Mutating a nanobody against an Asgard group GTP-binding protein

Target, a GTP-binding protein from the Asgard group (possibly a single domain of it): MSVFGTVKIVLLGDSATGKTTLKRSFMGLHLEEVYMSTLGVDLASHKHVDEDIEITFQIWDLGGQTEYKKLRKKQYVGSEGGLLVFDKSRPETFASLSNWLNEVNSSLKNRIPVYILGNKDDLMEEQQNMLLDTQARSFLNENKGRYEYLDLIDYYSTCALTGSNVNDAFLDLGRIIMRKKSDAMKI

Starting nanobody (VHH), numbered sequentially along the chain: QVQLVESGGGLVQAGGSLRLSCAASRRTSGIKAMAWFRQAPGKEREFVAKIFWRKGYTTYGDSVKGRFTISRDKGKNTVYLQMDSLKPEDTAVYYCAASTGLFPTRLEEDWDYWGQGTQVTVSS

Co-folded model of the target and the binder:
């Protein structure tokens, strides 16, 4: 039996971490070689057919600048999952992760899954990549259970320009959301 | 229920290749995906690769991407792991896993059935 569903996900993270490029890579669109800041909100819809399921992703690509905070908080309502993105080449974007988790958690009423993405792994040497991945997994483990409305699930190292791990991150998040919806309807 | 039997492990020099096989019992109609995990001495079990049974969609762990290939033969109820360019850090017990759930991720808890494992040792 085929299952159809729509999932609303938000992209979170500092400006120019590659959120928009990650979205476009997942959608199979042409990519720019320069990461650009998102002005306000960019909504996209993408359908994926996976085995016996059809998932429509509603992707809210939210501008990371402070002046868009009120707009972002309005869009968190009704979100069913999140991808929290930092730029592996810019340490300050990793340092910002807790602030993003606090912002989104304060705006939710229902628990949602969140994945952390370390983007631009193509800019890092192999050993530096491994060190950053260890840091990100430690951060994830240290913060599990800390947030009433966020379920920190897993970490992916990504490269939006090459597509590395991009589909896996979006699809695993979508699958978890659909599994939760399916379980809730069967109870 | 489903029984999983791994084979193909052994000792190999760095830079070499091995092919692992995992045969599932004849009752495979409920299996939606199969995977490989590995556990090195003193470390936690690590996701290696998964393959969705019907359409063949694959996912790889970062440490093996580009070097390992997961595949399946539906007629033989078998999943394979082709391991190329092996490194000493690939030394581990490799476990085959299967899920009857629609949406297994790379988390261990999503996998219902596990094989007993096969040892792979990569010498430098």
């Amino acid at each position: 039996m085929s299952v159809f569903g729509t999932v609303k996900i938000v992209l979170l993270g500092d400006s120019a971490t590659g959120k928009t490029t990650l979205k476009r890579s997942f959608m199979g669109l042409h990519l720019e070689e320069v990461y650009m800041s998102t002005l306000g909100v960019d909504l996209a819809s993408h359908k994926h057919v996976d085995e016996d399921i059809e998932i429509t992703f509603q992707i809210w690509d939210l501008g990371g600048q402070t002046e868009y905070k009120k707009l972002r908080k309005k869009q968190y309502v009704g979100s069913e999952g999140g991808l929290l993105v930092f730029d592996k080449s810019r340490p300050e974007t990793f340092a910002s992760l807790s602030n993003w988790l606090n912002e989104v958690n304060s705006s939710l009423k229902n628990r949602i899954p969140v994945y952390i993405l370390g983007n631009k792994d193509d800019l890092m040497e192999e050993q530096q990549n491994m060190l950053l991945d260890t840091q990100a997994r430690s951060f994830l483990n240290e913060n599990k259970g800390r947030y009433e409305y966020l379920d920190l699930i897993d970490y992916y190292s990504t490269c939006a320009l090459t597509g590395s791990n991009v589909n896996d991150a979006f699809l695993d998040l979508g699958r978890i959301i659909m599994r939760k919806k399916s379980d809730a309807m069967k109870i | 229920q489903v029984q999983l039997v791994e084979s193909g492990g052994g000792l190999v020099q760095a830079g070499g290749s091995l092919r692992l096989s995992c045969a599932a019992s004849r009752r495979t109609s409920g299996i939606k995906a199969m995977a490989w995990f590995r556990q090195a001495p003193g470390k936690e079990r690590e996701f290696v690769a998964k393959i969705f049974w019907r359409k063949g969609y694959t996912t790889y762990g970062d440490s093996v991407k580009g070097r390992f290939t997961i595949s399946r033969d539906k007629g033989k109820n078998t999943v394979y792991l082709q391991m190329d360019s092996l490194k000493p850090e690939d030394t581990a017990v490799y476990y085959c896993a299967a899920s009857t759930g629609l949406f297994p991720t790379r988390l261990e808890e999503d996998w219902d059935y596990w094989g007993q494992g096969t040892q792979v040792t990569v010498s430098s």

All structures and binding outcomes here were computed, and none was checked by experiment.

1. The first candidate was Thr105Tyr in the nanobody's CDR3, where the threonine packed against the target's helical residues Asp172 and Ile176. The variant's predicted affinity decreased sharply, and it could not be placed reliably on the target. An aromatic ring was probably too bulky for that spot. The starting design remained the current lead.

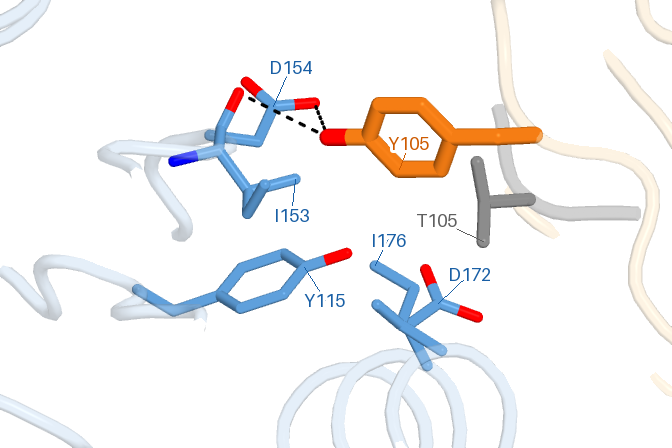
Thr105Tyr near target Asp172 and Ile176, with the old side chain gray, the new one orange and target residues blue. These views use one predicted model apiece and draw its polar contacts as dashes; only those that persist from model to model count as bonds in the text.

2. Next came Tyr57Lys + Asp110Glu. In CDR2, Tyr57 hydrogen-bonded to target Asp168 and lay against Leu171 and Arg175, while Asp110 in CDR3 formed a salt bridge with target Arg179. With this pair, the modelled association seemed to deteriorate, and no dependable pose emerged. Lysine may have been repelled by Arg175, or the longer glutamate may have fitted Arg179 poorly. Both were dropped.

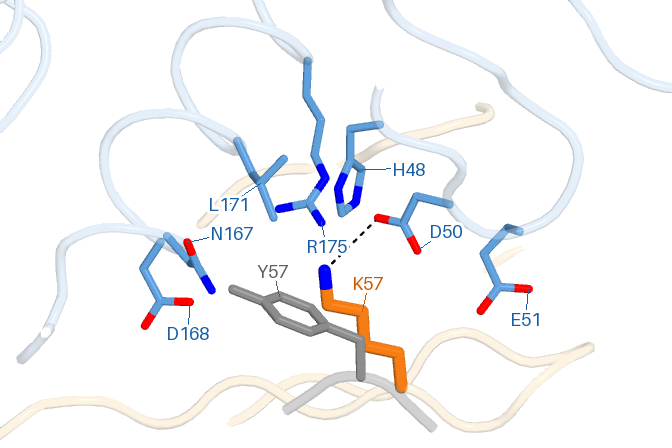
Tyr57Lys with target Asp168, Leu171 and Arg175.

3. Thr59Ser removed a methyl group from a CDR2 residue that rested against target Asp168. It was an improvement for predicted binding. Serine now hydrogen-bonded to Asp168, perhaps because the unbranched side chain could aim its hydroxyl more freely. This became the current lead.

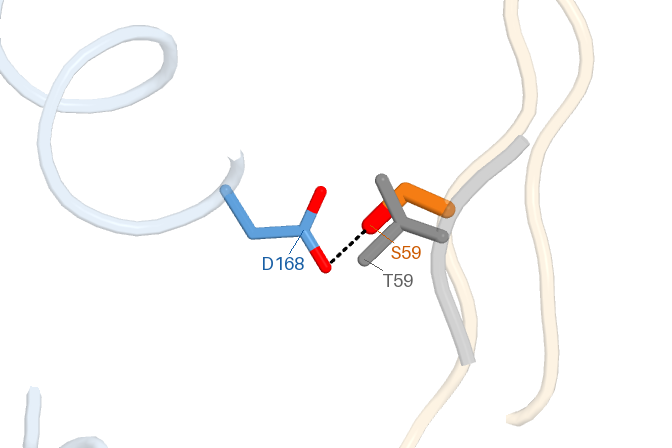
Thr59Ser beside target Asp168.

4. Leu107Gly removed a CDR3 side chain that only grazed target Ile153. Computed affinity fell steeply, with no convincing pose. So faint a contact hardly explained this; the leucine may have supported the loop's shape, which a flexible glycine would loosen. Leu107 stayed.

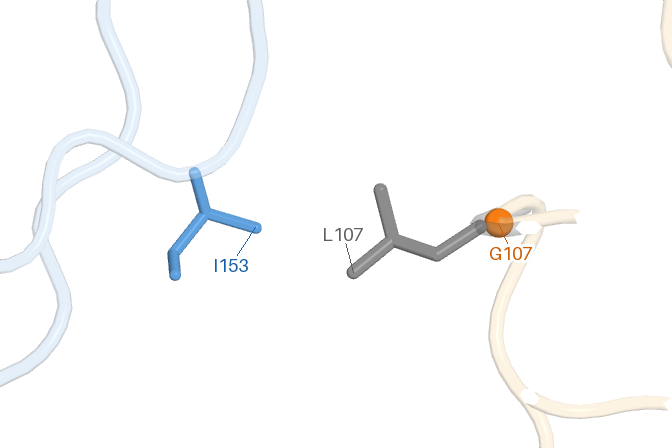
Leu107Gly beside target Ile153.

5. Phe52Leu + Thr105Gly shrank the CDR2 ring lying against target Glu51 and Arg175, and removed the side chain on Asp172 and Ile176. The variant's predicted affinity decreased greatly, and its placement was uncertain. Lost packing on the target helix was a plausible cause, though the blame could not be divided. Neither was kept.

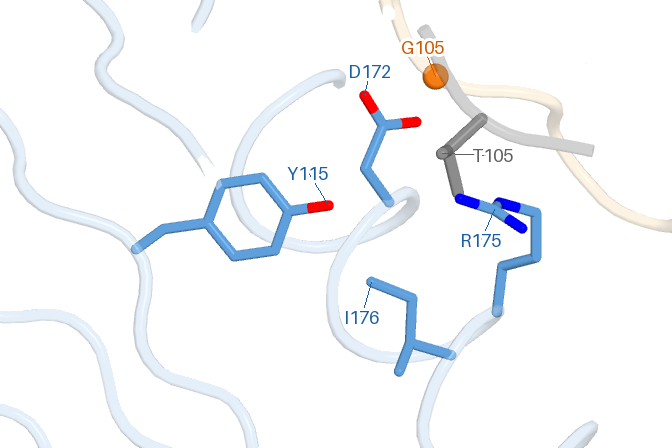
Thr105Gly with target Asp172, Arg175 and Ile176.

6. Lys32Asn changed a CDR1 residue that just brushed Asp52 in a target loop. The modelled association seemed to weaken, and asparagine made no lasting contact with the target. Even a distant lysine may have offered some attraction to this acidic loop, so the positive charge could have mattered. The current lead was unchanged.

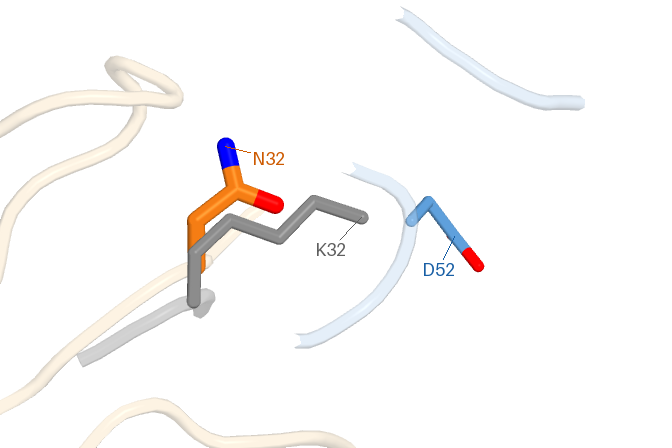
Lys32Asn near target Asp52.

7. This candidate was Tyr57Glu + Arg106Ala. In the current lead, Tyr57 hydrogen-bonded to target Asp168 and touched Leu171, while Arg106 in CDR3 lay against target Tyr156 and formed a salt bridge with Asp168. The pair was a major setback for predicted binding, giving no trustworthy pose. Alanine could supply neither the arginine's reach nor its charge, a possible cause that could not be separated from the change at 57. The pair was discarded.

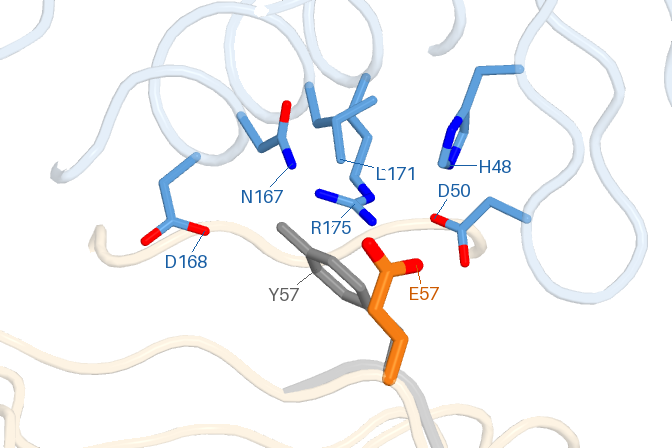
Tyr57Glu laid onto the earlier design's pose, with target Asp50, Asp168, Leu171 and Arg175.

8. Leu102His + Arg106Phe replaced a CDR3 leucine packed against target Ile53, along with the arginine on Tyr156 and Asp168. Computed affinity fell heavily, and the binding mode was unresolved. Phenylalanine might pack against a tyrosine but cannot form a salt bridge, and polar histidine may have suited Ile53 less well. Neither was retained.

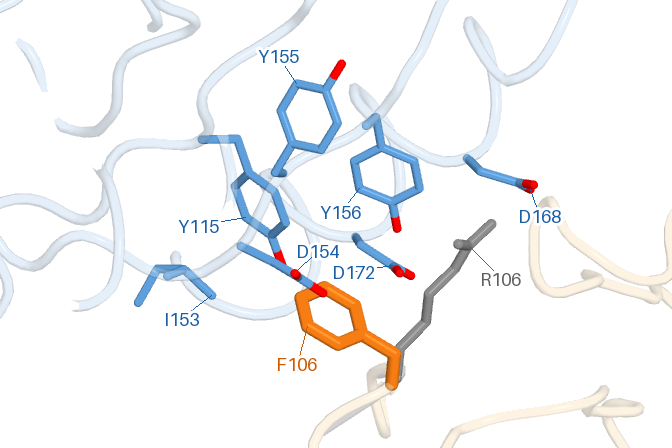
Arg106Phe laid onto the earlier design's pose, with target Asp154, Tyr156 and Asp168.

9. Pro104Gln + Arg106Glu changed a CDR3 proline in marginal contact with target Arg175 and reversed the charge facing Asp168. The variant's predicted affinity decreased sharply, again without a reliable pose. Glutamate would probably be repelled among target Asp154, Asp168 and Asp172, although the glutamine may also have contributed. Both were dropped.

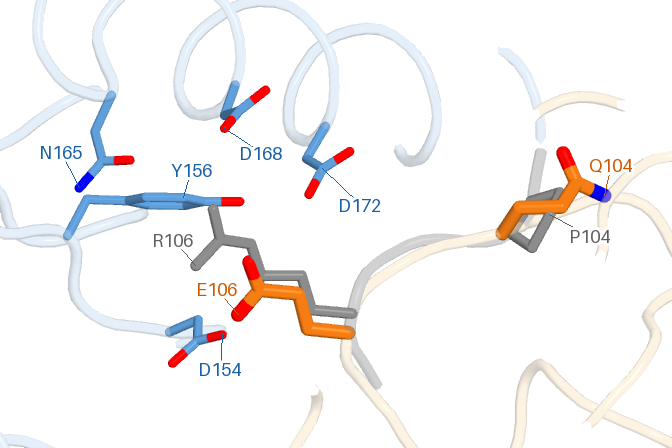
Pro104Gln + Arg106Glu laid onto the earlier design's pose, with target Asp154, Tyr156, Asp168 and Asp172.

10. Lys50Arg + Gly56His both lay in CDR2. Lys50 formed a salt bridge with target Asp172, close to the like-charged Arg175, and Gly56 skimmed target Glu51. With these mutations, the modelled association seemed to deteriorate. Arginine kept the same charge interactions, histidine found no stable partner, and the nanobody's Phe52 lost its packing on Glu51. The added bulk may have nudged the loop. The current lead stood.

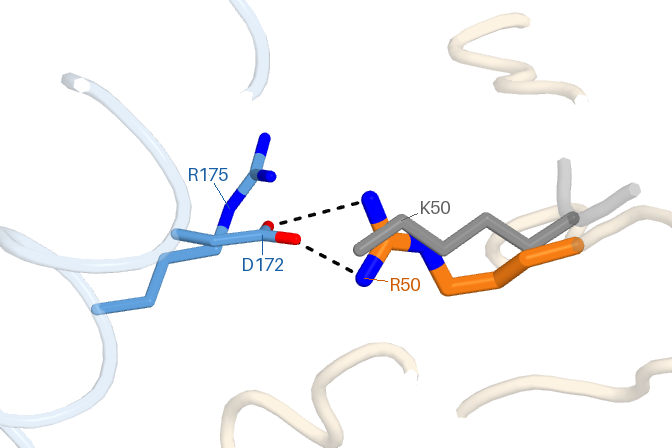
Lys50Arg between target Asp172 and Arg175.

11. Thr105Leu put a larger, purely hydrophobic residue where threonine met target Asp172 and Ile176. It was a severe setback for predicted binding, and no credible pose was found. Leucine might seem a natural partner for isoleucine, but the site was probably too tight, or too polar beside the aspartate. Thr105 stayed.

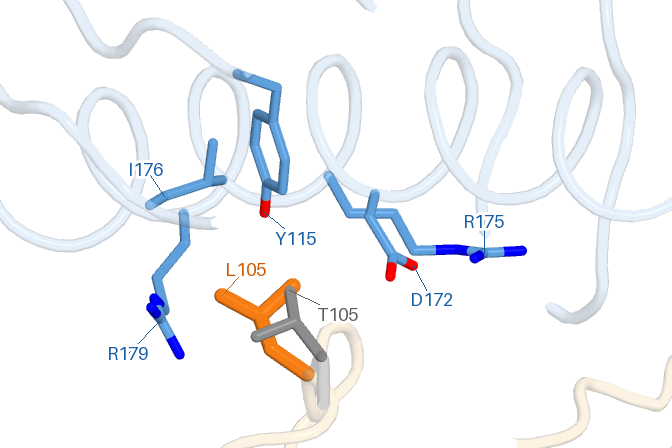
Thr105Leu with target Asp172, Arg175 and Ile176.

12. Lys32Thr + Leu107Ser altered the residues lightly touching target Asp52 and Ile153, respectively. Computed affinity fell a long way, and the nanobody had no well-defined placement. This echoed the single mutations at both positions, suggesting that the lysine's charge or the leucine's bulk mattered more than their contacts implied. Neither was carried forward.

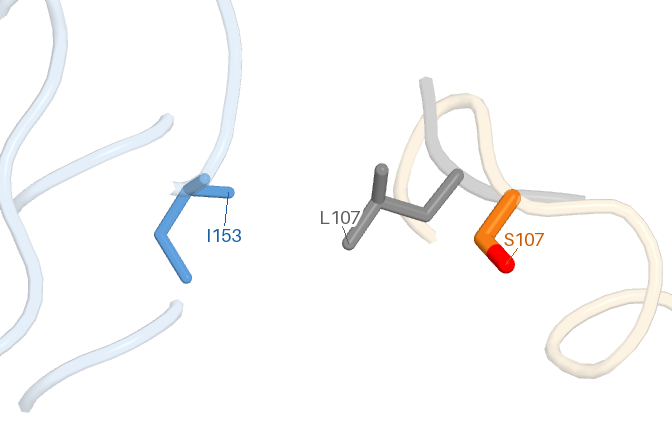
Leu107Ser beside target Ile153.

13. Ser59Arg + Thr105Ile replaced the serine hydrogen-bonded to target Asp168 and the threonine on Asp172 and Ile176. The variant's predicted affinity decreased greatly, with no dependable pose. Isoleucine branches like threonine but is larger and lacks the hydroxyl, so the result fitted a narrow preference at 105. Arginine could equally have crowded position 59. Both were dropped.

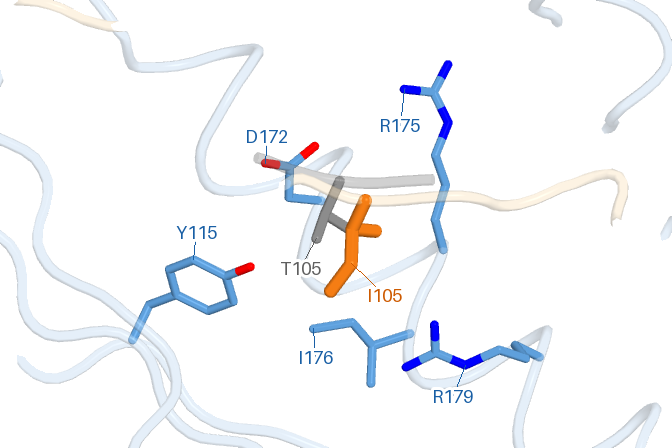
Thr105Ile with target Asp172, Arg175 and Ile176.

14. Gly101Ser + Pro104Val changed CDR3 at a glycine with no consistent target contact and at the proline grazing Arg175. With this pair, the modelled association seemed to improve greatly. Ser101 still had no regular partner and Val104 only brushed target Asp172 and Arg175, but the nanobody's Leu102 gained packing on target Glu51 and Asp52. Exchanging glycine and proline alters backbone preferences, so the loop may have settled into a better fit. Neither mutation could be credited alone, and both entered the current lead.

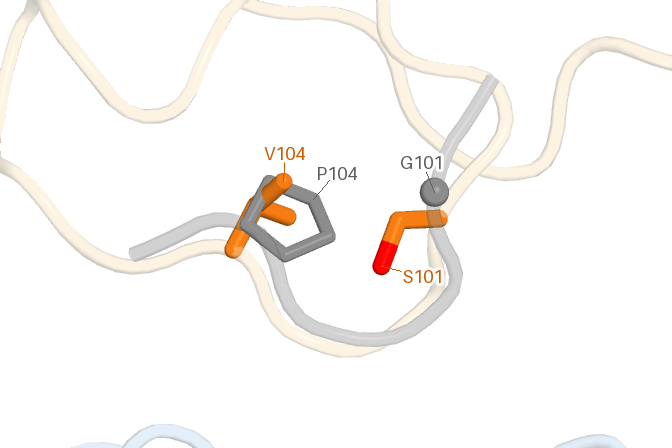
Gly101Ser + Pro104Val, with no target residue near enough to be drawn.

15. Next was Phe52Leu + Arg54Ser in CDR2. Phe52 lay against target Glu51 and Arg175, while Arg54 packed on Glu51, made backbone-mediated hydrogen bonds with it and formed a salt bridge with Asp52. The pair was a setback for predicted binding. Leucine reached Glu51 but not Arg175, and serine kept only a hydrogen bond from its backbone to Glu51. New packing of Tyr57 on target Leu171 and Asp110 on Arg179 apparently could not compensate for the shorter side chains. Neither was kept.

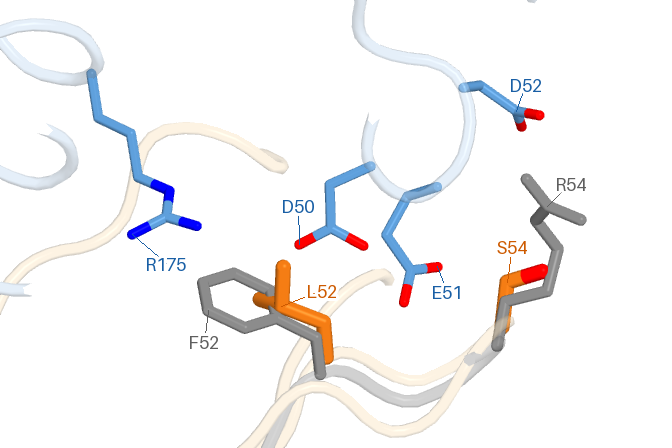
Phe52Leu + Arg54Ser with target Glu51, Asp52 and Arg175.

16. Gly56Leu + Arg106Gln changed the glycine skimming target Glu51 and the arginine that now combined Tyr156 packing, an Asn165 hydrogen bond and the Asp168 salt bridge. Computed affinity fell steeply. Leucine still only grazed Glu51, and glutamine kept just the Tyr156 packing. Framework Lys65 picked up a salt bridge with Asp168, while Arg54 lost its hydrogen bond to the Glu51 backbone. As with the other replacements at 106, losing the positive charge was a likely cause, though leucine may have disturbed CDR2. The current lead stood.

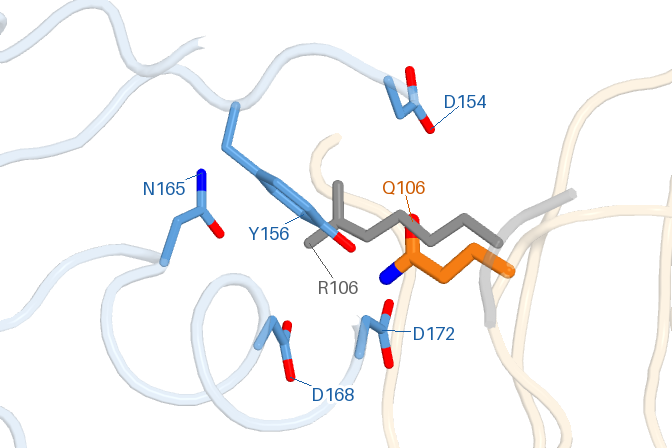
Arg106Gln with target Tyr156, Asn165 and Asp168.

17. Lys55His + Tyr57Glu changed CDR2 where Lys55 packed on target Glu51 and hydrogen-bonded to it through the backbone, and Tyr57 now rested against Asp50. The variant's predicted affinity increased. Histidine lay along target Asp50, Glu51 and Asp52, hydrogen-bonding to the aspartates. Glutamate formed a salt bridge with Arg175, despite sitting near the like-charged Asp50 and Asp168. The nanobody's Leu107 also gained packing on target Asp154. These gains apparently outweighed losing Phe52's packing on Glu51, along with Arg54's backbone bond to Glu51 and its salt bridge with Asp52. Tyr57Glu had fared badly in candidate 7, but in a different background and with Arg106 removed. This pair became the current lead.

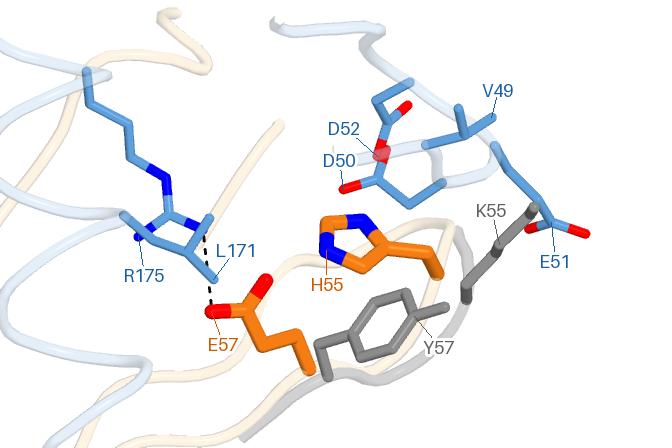
Lys55His + Tyr57Glu with target Asp50, Glu51, Asp52 and Arg175.

The best design overall carried Thr59Ser + Gly101Ser + Pro104Val + Lys55His + Tyr57Glu. It had a confidently modelled interface and was predicted to bind far better than the starting nanobody.

Its sequence: QVQLVESGGGLVQAGGSLRLSCAASRRTSGIKAMAWFRQAPGKEREFVAKIFWRHGETSYGDSVKGRFTISRDKGKNTVYLQMDSLKPEDTAVYYCAASTSLFVTRLEEDWDYWGQGTQVTVSS

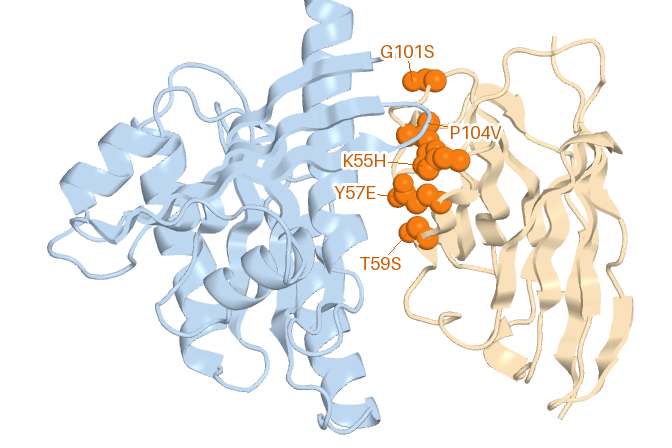
The whole final complex, with the target pale blue, the nanobody pale orange and side chains that differ from the start as orange spheres.

For this target, the predictions favor a binder that matches the mixed charges along the helix from Asp168 to Arg179. On the nanobody, that meant Lys50 facing Asp172, Glu57 facing Arg175 and Asp110 facing Arg179. Target Asp168 was served by a small hydroxyl at 59 and by Arg106, which also reached Tyr156 and Asn165. Framework Asp62 and Lys65 added hydrogen bonds to Asn165.

Packing came from Phe52 on target Arg175, Thr105 on Asp172 and Ile176, and Leu107 on Ile153 and Asp154. Phe103, which was never mutated, lay against target Val3, Ile53, Arg175, Met178 and Arg179. At the acidic stretch from Asp50 to Asp52, the models favored the hydrogen-bond donors Arg54 and His55, with Leu102 alongside and Lys32 retained. Ser101 and Val104 were favored together, probably for loop shape.

The predictions argue against enlarging Thr105, shrinking Leu107 or removing the charge at 32. They also discourage replacing Arg106, shortening Phe52 and Arg54, or adding bulk at 56, although those changes were only tried in pairs.